# Substitutions in a minibinder against a rhodanese domain-containing protein

The binder covers a surface of a rhodanese domain-containing protein where helices and loops bring two tryptophans together with several acidic side chains. It is an 81-residue minibinder that meets this patch with four β-strands. All structures here are predicted, and every binding outcome is computed from those models rather than measured.

Target sequence: MNEDQIRFYESKLQFEIDPWDSKAAIDAGENIVVIDARSAEAFARERIPGAISIPHRTISVETTAGIDRSALIVTYCDGIGCNASTKGALEMARLGFRVKELIGGLEWWKRDGYPTEGTSSGSCEIGSCGCDGIDSSESVS

Starting binder sequence: GKRFTFRDGDITVKILVQDSGHVRVLVYRNGLPKARVFGRIDPHTREYRVNVLVDGNEIEVRITALNDDKDVEVRVRIFRR

The two are predicted to dock like this:
């Protein structure tokens, strides 16, 4: 009983990764794959550049087939208290990947000053740029 | 934010000072994370100080805000035991 808790707390630092370390690994071209464990809709709105959208409930042999088995997997969600990254990390670990959970998720990534991608980070008005897509979500009151 | 990295043998100390004055101190030994400490530069004294114990080694971090909070001075001392 107590040995399990001791092992967990000894290992907790080991299975988490700071945004600073993640960014450095990405910039250095290390073999790292960042997985957004949130919904695809959240991913589309704003995400870590280069992240792959695999919502935690959809993690499977099929959805991870294209991922290098030797890569370090880093899962993230919105921030502290969001359990999608933990559940995602668990499912990736069950599939045999080496995994760390990003401390503070997208929230800390942004607070550390790192860029994001997505529709919320670069919107386009009709007629003001070369956007071909139609976004009917905008309305006039 | 401002980032500082200090290396002394097998110990690495990474320090992030955010524009808000919040501080994150990350300590590694042989590439393994050993401590993460969070704090804030005191707005009145304009200082932050912490001592971190890692495997019997004491790591002292001192941060002073300078030039109307536009710059910081960071000092790290490591006492091997």
């Amino acid at each position: 009983m107590n040995e399990d808790q001791i092992r967990f707390y000894e290992s907790k630092l080991q299975f988490e990764i700071d945004p600073w370390d993640s960014k450095a690994a990405i910039d250095a071209g290390e073999n790292i794959v960042v997985i957004d464990a949130r919904s695809a809709e959240a991913f589309a709105r704003e995400r870590i550049p280069g992240a792959i959208s695999i919502p935690h409930r959809t993690i499977s042999v099929e959805t991870t087939a294209g991922i290098d088995r030797s890569a370090l997997i880093v899962t993230y969600c919105d921030g502290i208290g969001c359990n999608a990254s933990t559940k995602g990390a668990l499912e990736m670990a069950r599939l045999g990947f080496r995994v760390k959970e990003l401390i503070g998720g997208l929230e800390w990534w942004k607070r550390d000053g790192y860029p994001t991608e997505g529709t919320s980070s670069g919107s386009c008005e009709i007629g003001s740029c070369g956007c071909d897509g139609i976004d009917s979500s905008e309305s006039v009151s | 934010g401002k980032r500082f990295t200090f290396r002394d043998g097998d110990i690495t100390v990474k320090i992030l000072v955010q524009d808000s004055g919040h501080v994150r101190v990350l300590v590694y030994r042989n590439g393994l994370p050993k401590a993460r400490v969070f704090g804030r530069i005191d707005p009145h004294t304009r200082e932050y100080r912490v001592n971190v114990l890692v495997d019997g080694n004491e790591i002292e971090v001192r941060i002073t805000a300078l030039n109307d909070d536009k710059d910081v001075e960071v000092r790290v001392r490591i006492f091997r035991r």

In the starting design, binder R3, K14 and L16 gather around target W20, while binder R24 and F38 lie against target W108. Salt bridges join binder K14 to target D21, binder R24 to target D18 and D112, and binder R36 to target E16. Every substitution is in the binder, and each mutant is made from and compared with the current lead, initially the starting design.

(1) Against the target, the T5Y/R24H/L26K form is predicted to perform far worse than the current lead. It has no reliable placement, so only the original contacts can be read. Histidine is shorter than R24 and mostly neutral, and probably cannot bridge target D18 and D112. The changes at binder L26, which rests on target D18, and T5, which grazes target W20, may also contribute.

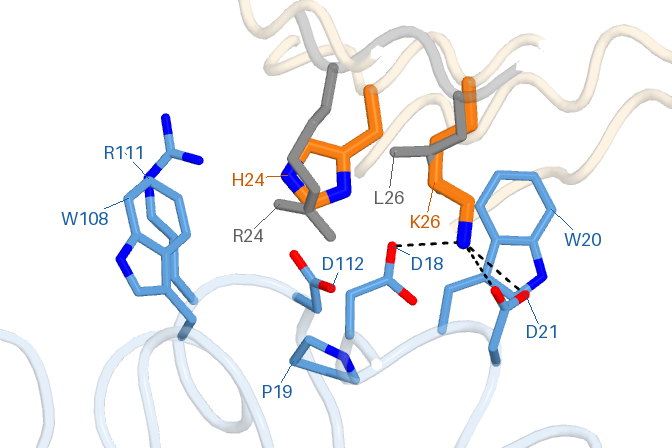
R24H and L26K near target D18, W108 and D112, with old side chains in gray, new ones in orange and target residues in blue. Throughout, dashed lines are the polar contacts of just the one model drawn; the description keeps to bonds found in a majority of the models.

(2) What Y28H/K34D/F38W does in the model is reduce binding sharply, leaving the binder's position uncertain. In the lead, Y28 hydrogen-bonds to target D21, F38 lies against target W108, and K34 only brushes target L13. Resizing both rings while adding negative charge against an acidic target could explain the loss.

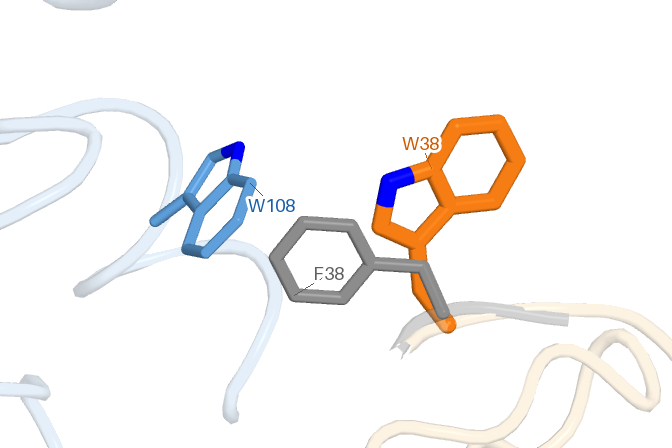
F38W beside target W108, with the two designs superimposed.

(3) The R3M/L26K/R36H mutant is expected to bind the target far less avidly than the current lead. No dependable complex emerges. Both arginines hydrogen-bond to the target backbone, R3 at D112 and R36 at L13 and E16, and neither methionine nor histidine is likely to reproduce those bonds. The effect of L26K again cannot be separated.

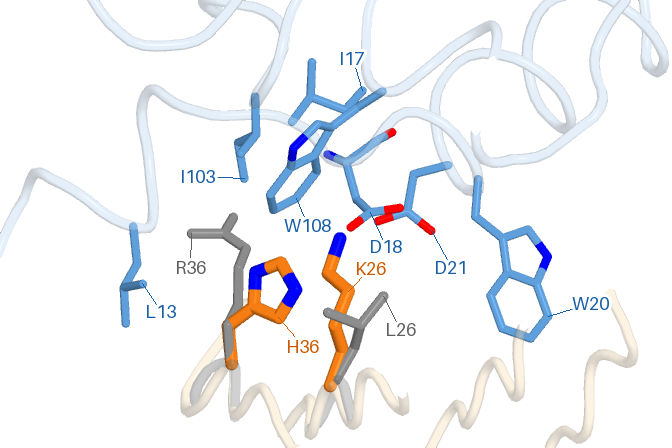
R36H and L26K near target L13, D18 and I103, with the designs superimposed.

(4) Relative to the current lead, K14V/L16Y/Q18R makes the predicted interaction with the target much weaker. The binding mode is unresolved. Valine cannot keep the salt bridge from K14 to target D21, and tyrosine may fit poorly where L16 meets target W20. Binder Q18, which hydrogen-bonds to target D112, changes too, so no single substitution can be blamed.

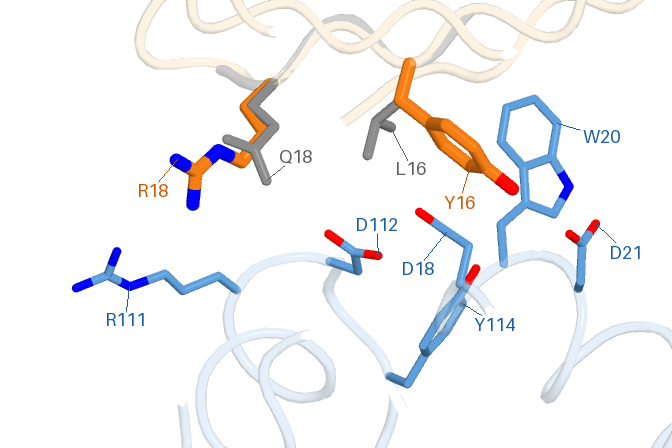
Q18R and L16Y near target W20, R111 and D112, in an overlay of the designs.

(5) The K14W/I15F/F38V form performs far worse than the current lead in the prediction, which cannot place it with confidence. Tryptophan removes the charge facing target D21, and valine offers target W108 much less surface than phenylalanine. These seem likelier causes than the change at binder I15, which scarcely reaches target W20.

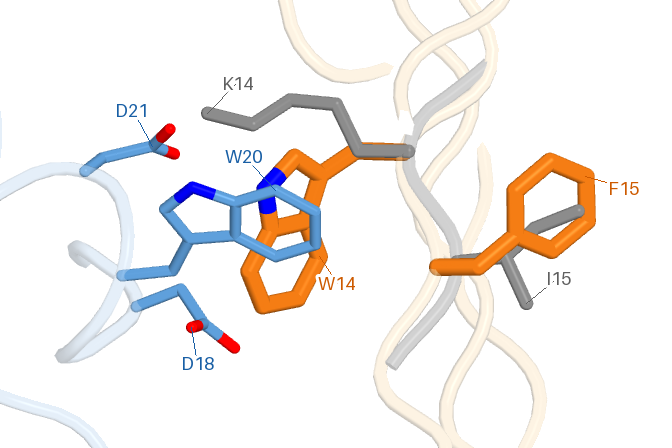
K14W and I15F near target D18, W20 and D21, with the designs overlaid.

(6) The effect of R3E/K14R/Y28E is a large fall in computed binding, with no trustworthy arrangement of the chains. Although K14R conserves charge, glutamates replace the binder's hydrogen-bonding partners for target D21 and the backbone of target D112. Repulsion from these acidic residues is a plausible explanation.

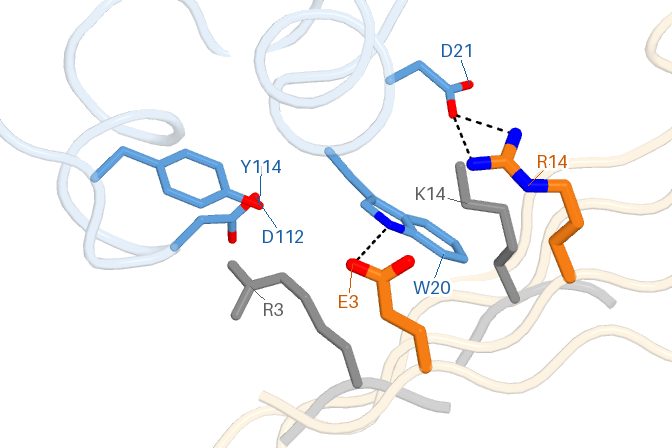
R3E and K14R with target W20, D21, D112 and Y114.

(7) The F4V/Y28H/K34R mutant should, by prediction, bind less avidly than the current lead. Binder H28 keeps the hydrogen bond to target D21 but loses the tyrosine's packing against it. Positions 4 and 34 remain marginal to the interface, which suggests that the larger ring at 28 supplies something beyond its hydrogen bond.

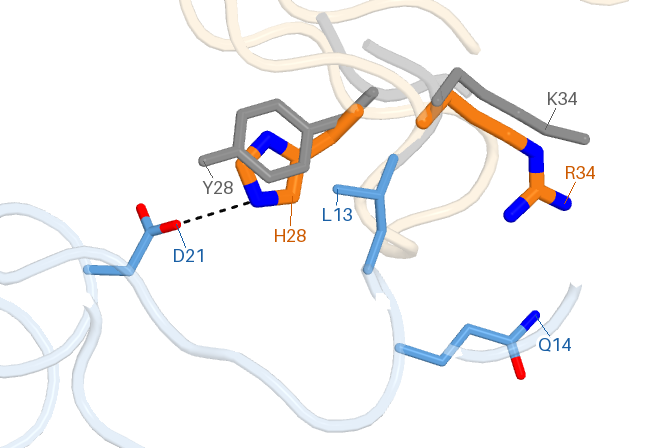
Y28H and K34R with target L13, Q14 and D21.

(8) Relative to the current lead, G1N/Q18R/P33A makes the modelled interaction stronger, and all three substitutions are carried forward. The binder shifts, and N1 hydrogen-bonds to the backbone of target R111 and D112, where glycine had no lasting contact. Binder R18 trades the glutamine's hydrogen bond to target D112 for packing against target R111, despite their like charges. Binder A33 still meets target L13 and adds a backbone hydrogen bond to target Q14, perhaps because alanine has the amide hydrogen that proline lacks. Q18R also occurs in mutant 4, so its outcome evidently depends on the accompanying changes.

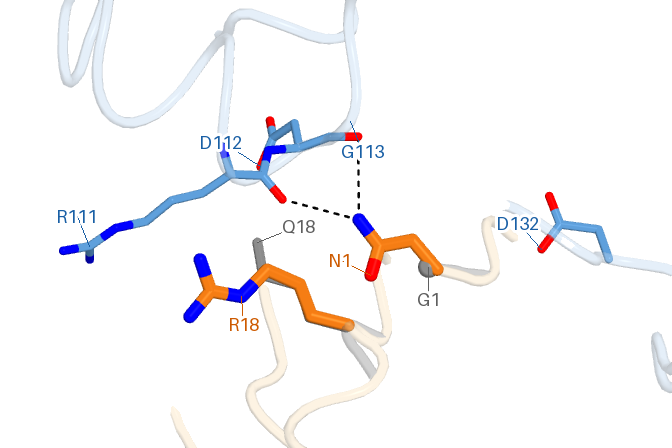
Q18R and G1N near target R111, D112 and G113, with the designs superimposed.

(9) Against the target, the T5V/H22F/I78V form is predicted to perform better than the current lead, and replaces it. Valine exchanges the threonine hydroxyl for a methyl group and settles against target W20, plausibly a better match for the indole face. Binder F22 just reaches target W108, and V78 makes no persistent contact. Elsewhere, target D112 gains packing from binder L16 and a salt bridge from binder R18, so the benefit may be partly indirect.

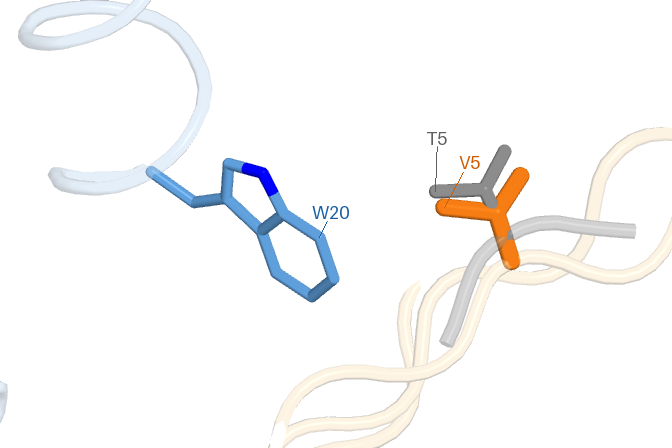
T5V beside target W20.

(10) What I15V/G21L/R40F does is reduce predicted binding. Position 15 only skims target W20 before and after, and neither 21 nor 40 engages the target steadily, so the local contacts do not explain the result. Binder L16 and R18, however, both lose their hold on target D112, possibly through a small adjustment of the sheet.

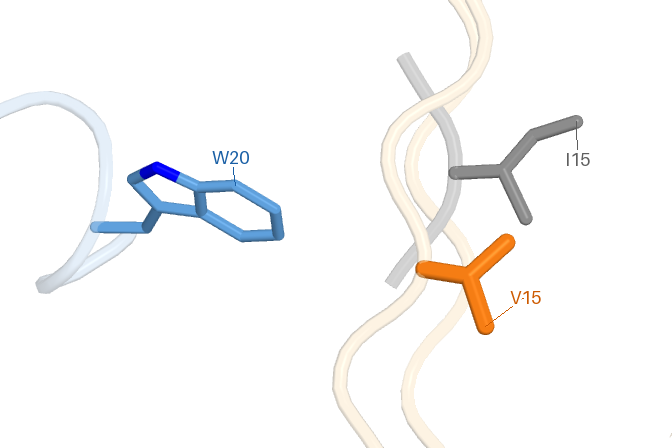
I15V beside target W20.

(11) The G21L/F38Y/R46K mutant is expected to bind less avidly than the current lead. Tyrosine preserves the packing against target W108, and positions 21 and 46 have no stable target contact. The same contacts with target D112 disappear as in mutant 10, making the shared G21L a suspect, although it is never tested alone.

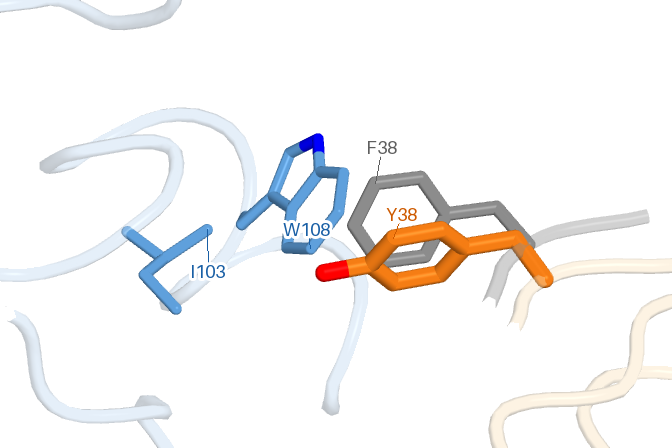
F38Y with target I103 and W108.

(12) Compared with the current lead, N1H/L32N/R36K makes the computed interaction far weaker. Binder K36 keeps the salt bridge to target E16 but loses the hydrogen bonds to the backbone of target L13 and E16. Binder H1 likewise gives up its bonds to the target backbone and merely rests against target D112. A faint contact from position 32 and the hydrogen bond from A33, both to target Q14, also vanish. Conserving charge thus appears insufficient when backbone hydrogen bonds are lost.

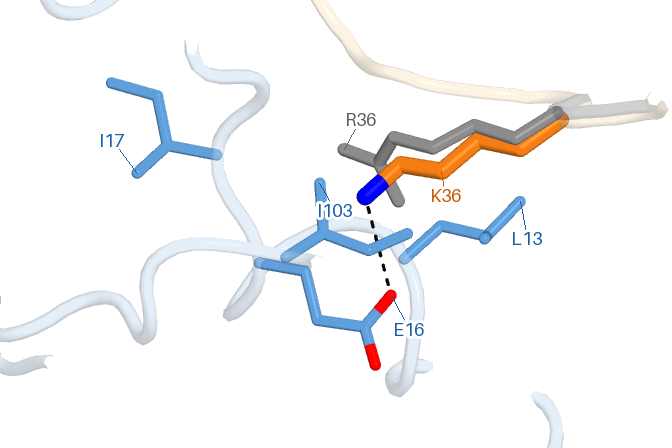
R36K with target L13, E16, I17 and I103.

(13) The F4V/Y28I/F38L form is modelled as performing far worse than the current lead. Isoleucine has no polar group and loses steady contact with target D21, whereas L38 still meets target W108 and V4 stays peripheral. Binder L16, L26 and A33 also lose contacts with target D112, D18 and Q14, respectively, suggesting a loosening across the interface.

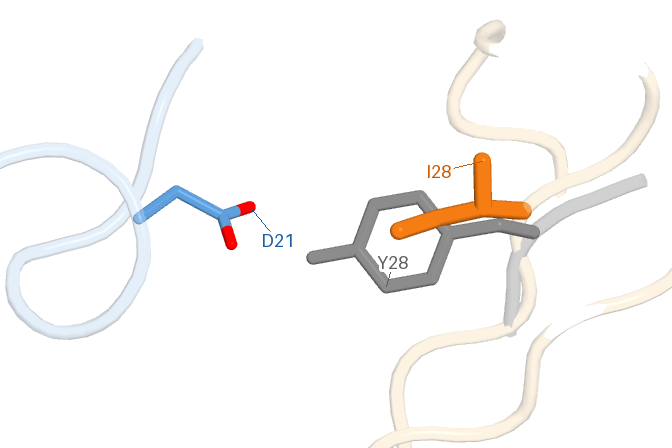
Y28I beside target D21.

(14) In essence, L16F/K34E/F38Q cuts predicted binding severely, and no well-defined complex results. Phenylalanine may crowd the site where L16 meets target W20 and D112, while glutamine puts a polar group in place of the ring against target W108. K34E adds negative charge, which probably suits this target poorly.

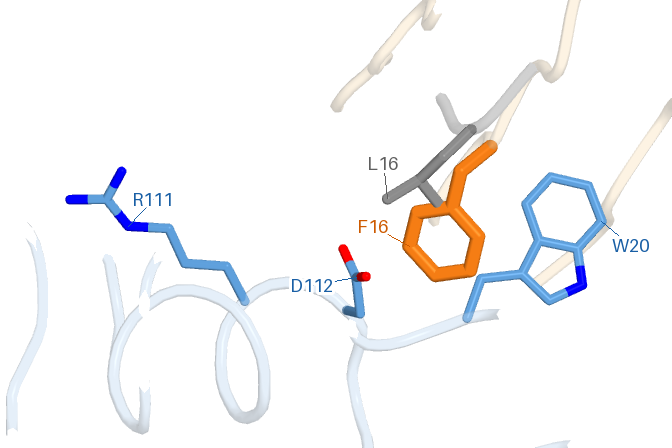
L16F with target W20, R111 and D112.

(15) The K14R/L32F/R36E mutant is predicted to bind much less avidly than the current lead, and its placement is uncertain. R36E turns the salt-bridge partner of target E16 into a like charge, the most obvious liability. Binder L32 hardly contacts target Q14, but K14R, also present in mutant 6, cannot be assumed harmless.

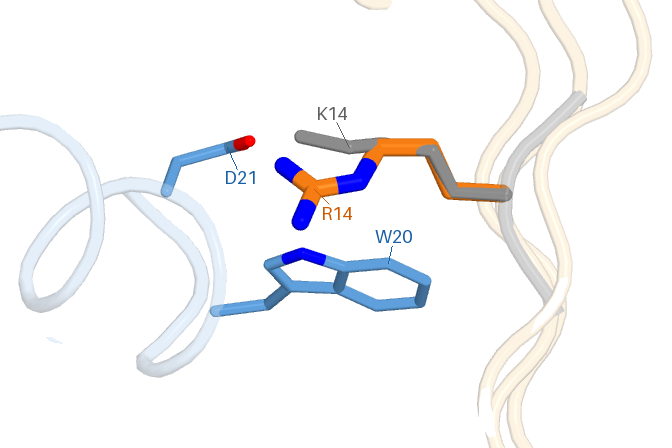
K14R near target W20 and D21, with the designs overlaid.

(16) Relative to the current lead, R24Y/L26S/F38Y makes the predicted interaction far weaker. Binder Y24 lies against target D18 and W108 and hydrogen-bonds to the former, but a neutral ring cannot replace the salt bridges to target D18 and D112. The small S26 scarcely reaches target D18, while Y38 stays against target W108. Packing is also lost between binder Y28 and target D21, and between binder R36 and target L13, so charge and fit probably both suffer.

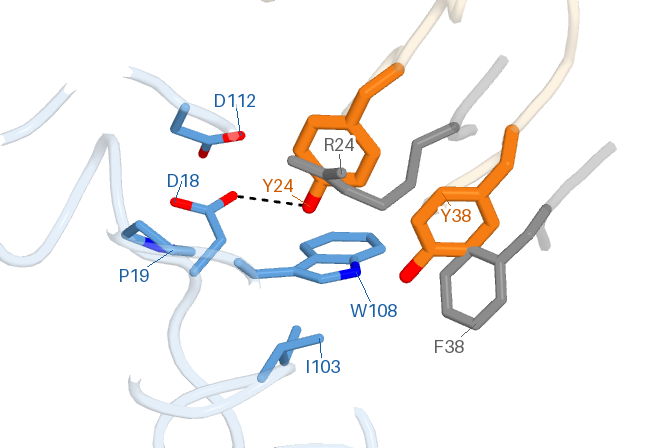
R24Y and F38Y with target D18, W108 and D112.

The best design overall is mutant 9, which carries G1N, T5V, Q18R, H22F, P33A and I78V. Its interface is modelled with confidence, and its predicted binding is far better than that of the starting design.

Final binder sequence: NKRFVFRDGDITVKILVRDSGFVRVLVYRNGLAKARVFGRIDPHTREYRVNVLVDGNEIEVRITALNDDKDVEVRVRVFRR

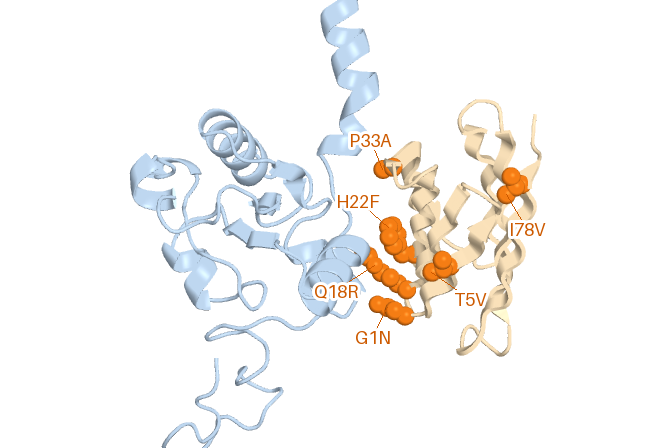
The final complex, with the target in pale blue, the binder in pale orange and side chains that differ from the start as orange spheres.

The predictions favor a binder that meets the target's acids with positive charge and covers its tryptophans, although grouped substitutions make each preference an inference. The charged core comprises binder K14 against target D21, R24 against target D18 and D112, and R36 against target E16, supported by R18 against target D112. Target W20 is best served by compact aliphatic residues at binder positions 5 and 16, and target W108 by phenylalanine at 38. Leucine at 26 and tyrosine at 28 supply packing against target D18 and D21. Hydrogen bonds involving backbone also appear valuable, favoring asparagine at 1, arginine at 3 and 36, and alanine at 33. The models disfavor added acidic residues on the binding strands, replacement of the original interface arginines even by lysine, smaller side chains at 28 and 38, aromatic bulk at 16 and, more tentatively, leucine in place of G21.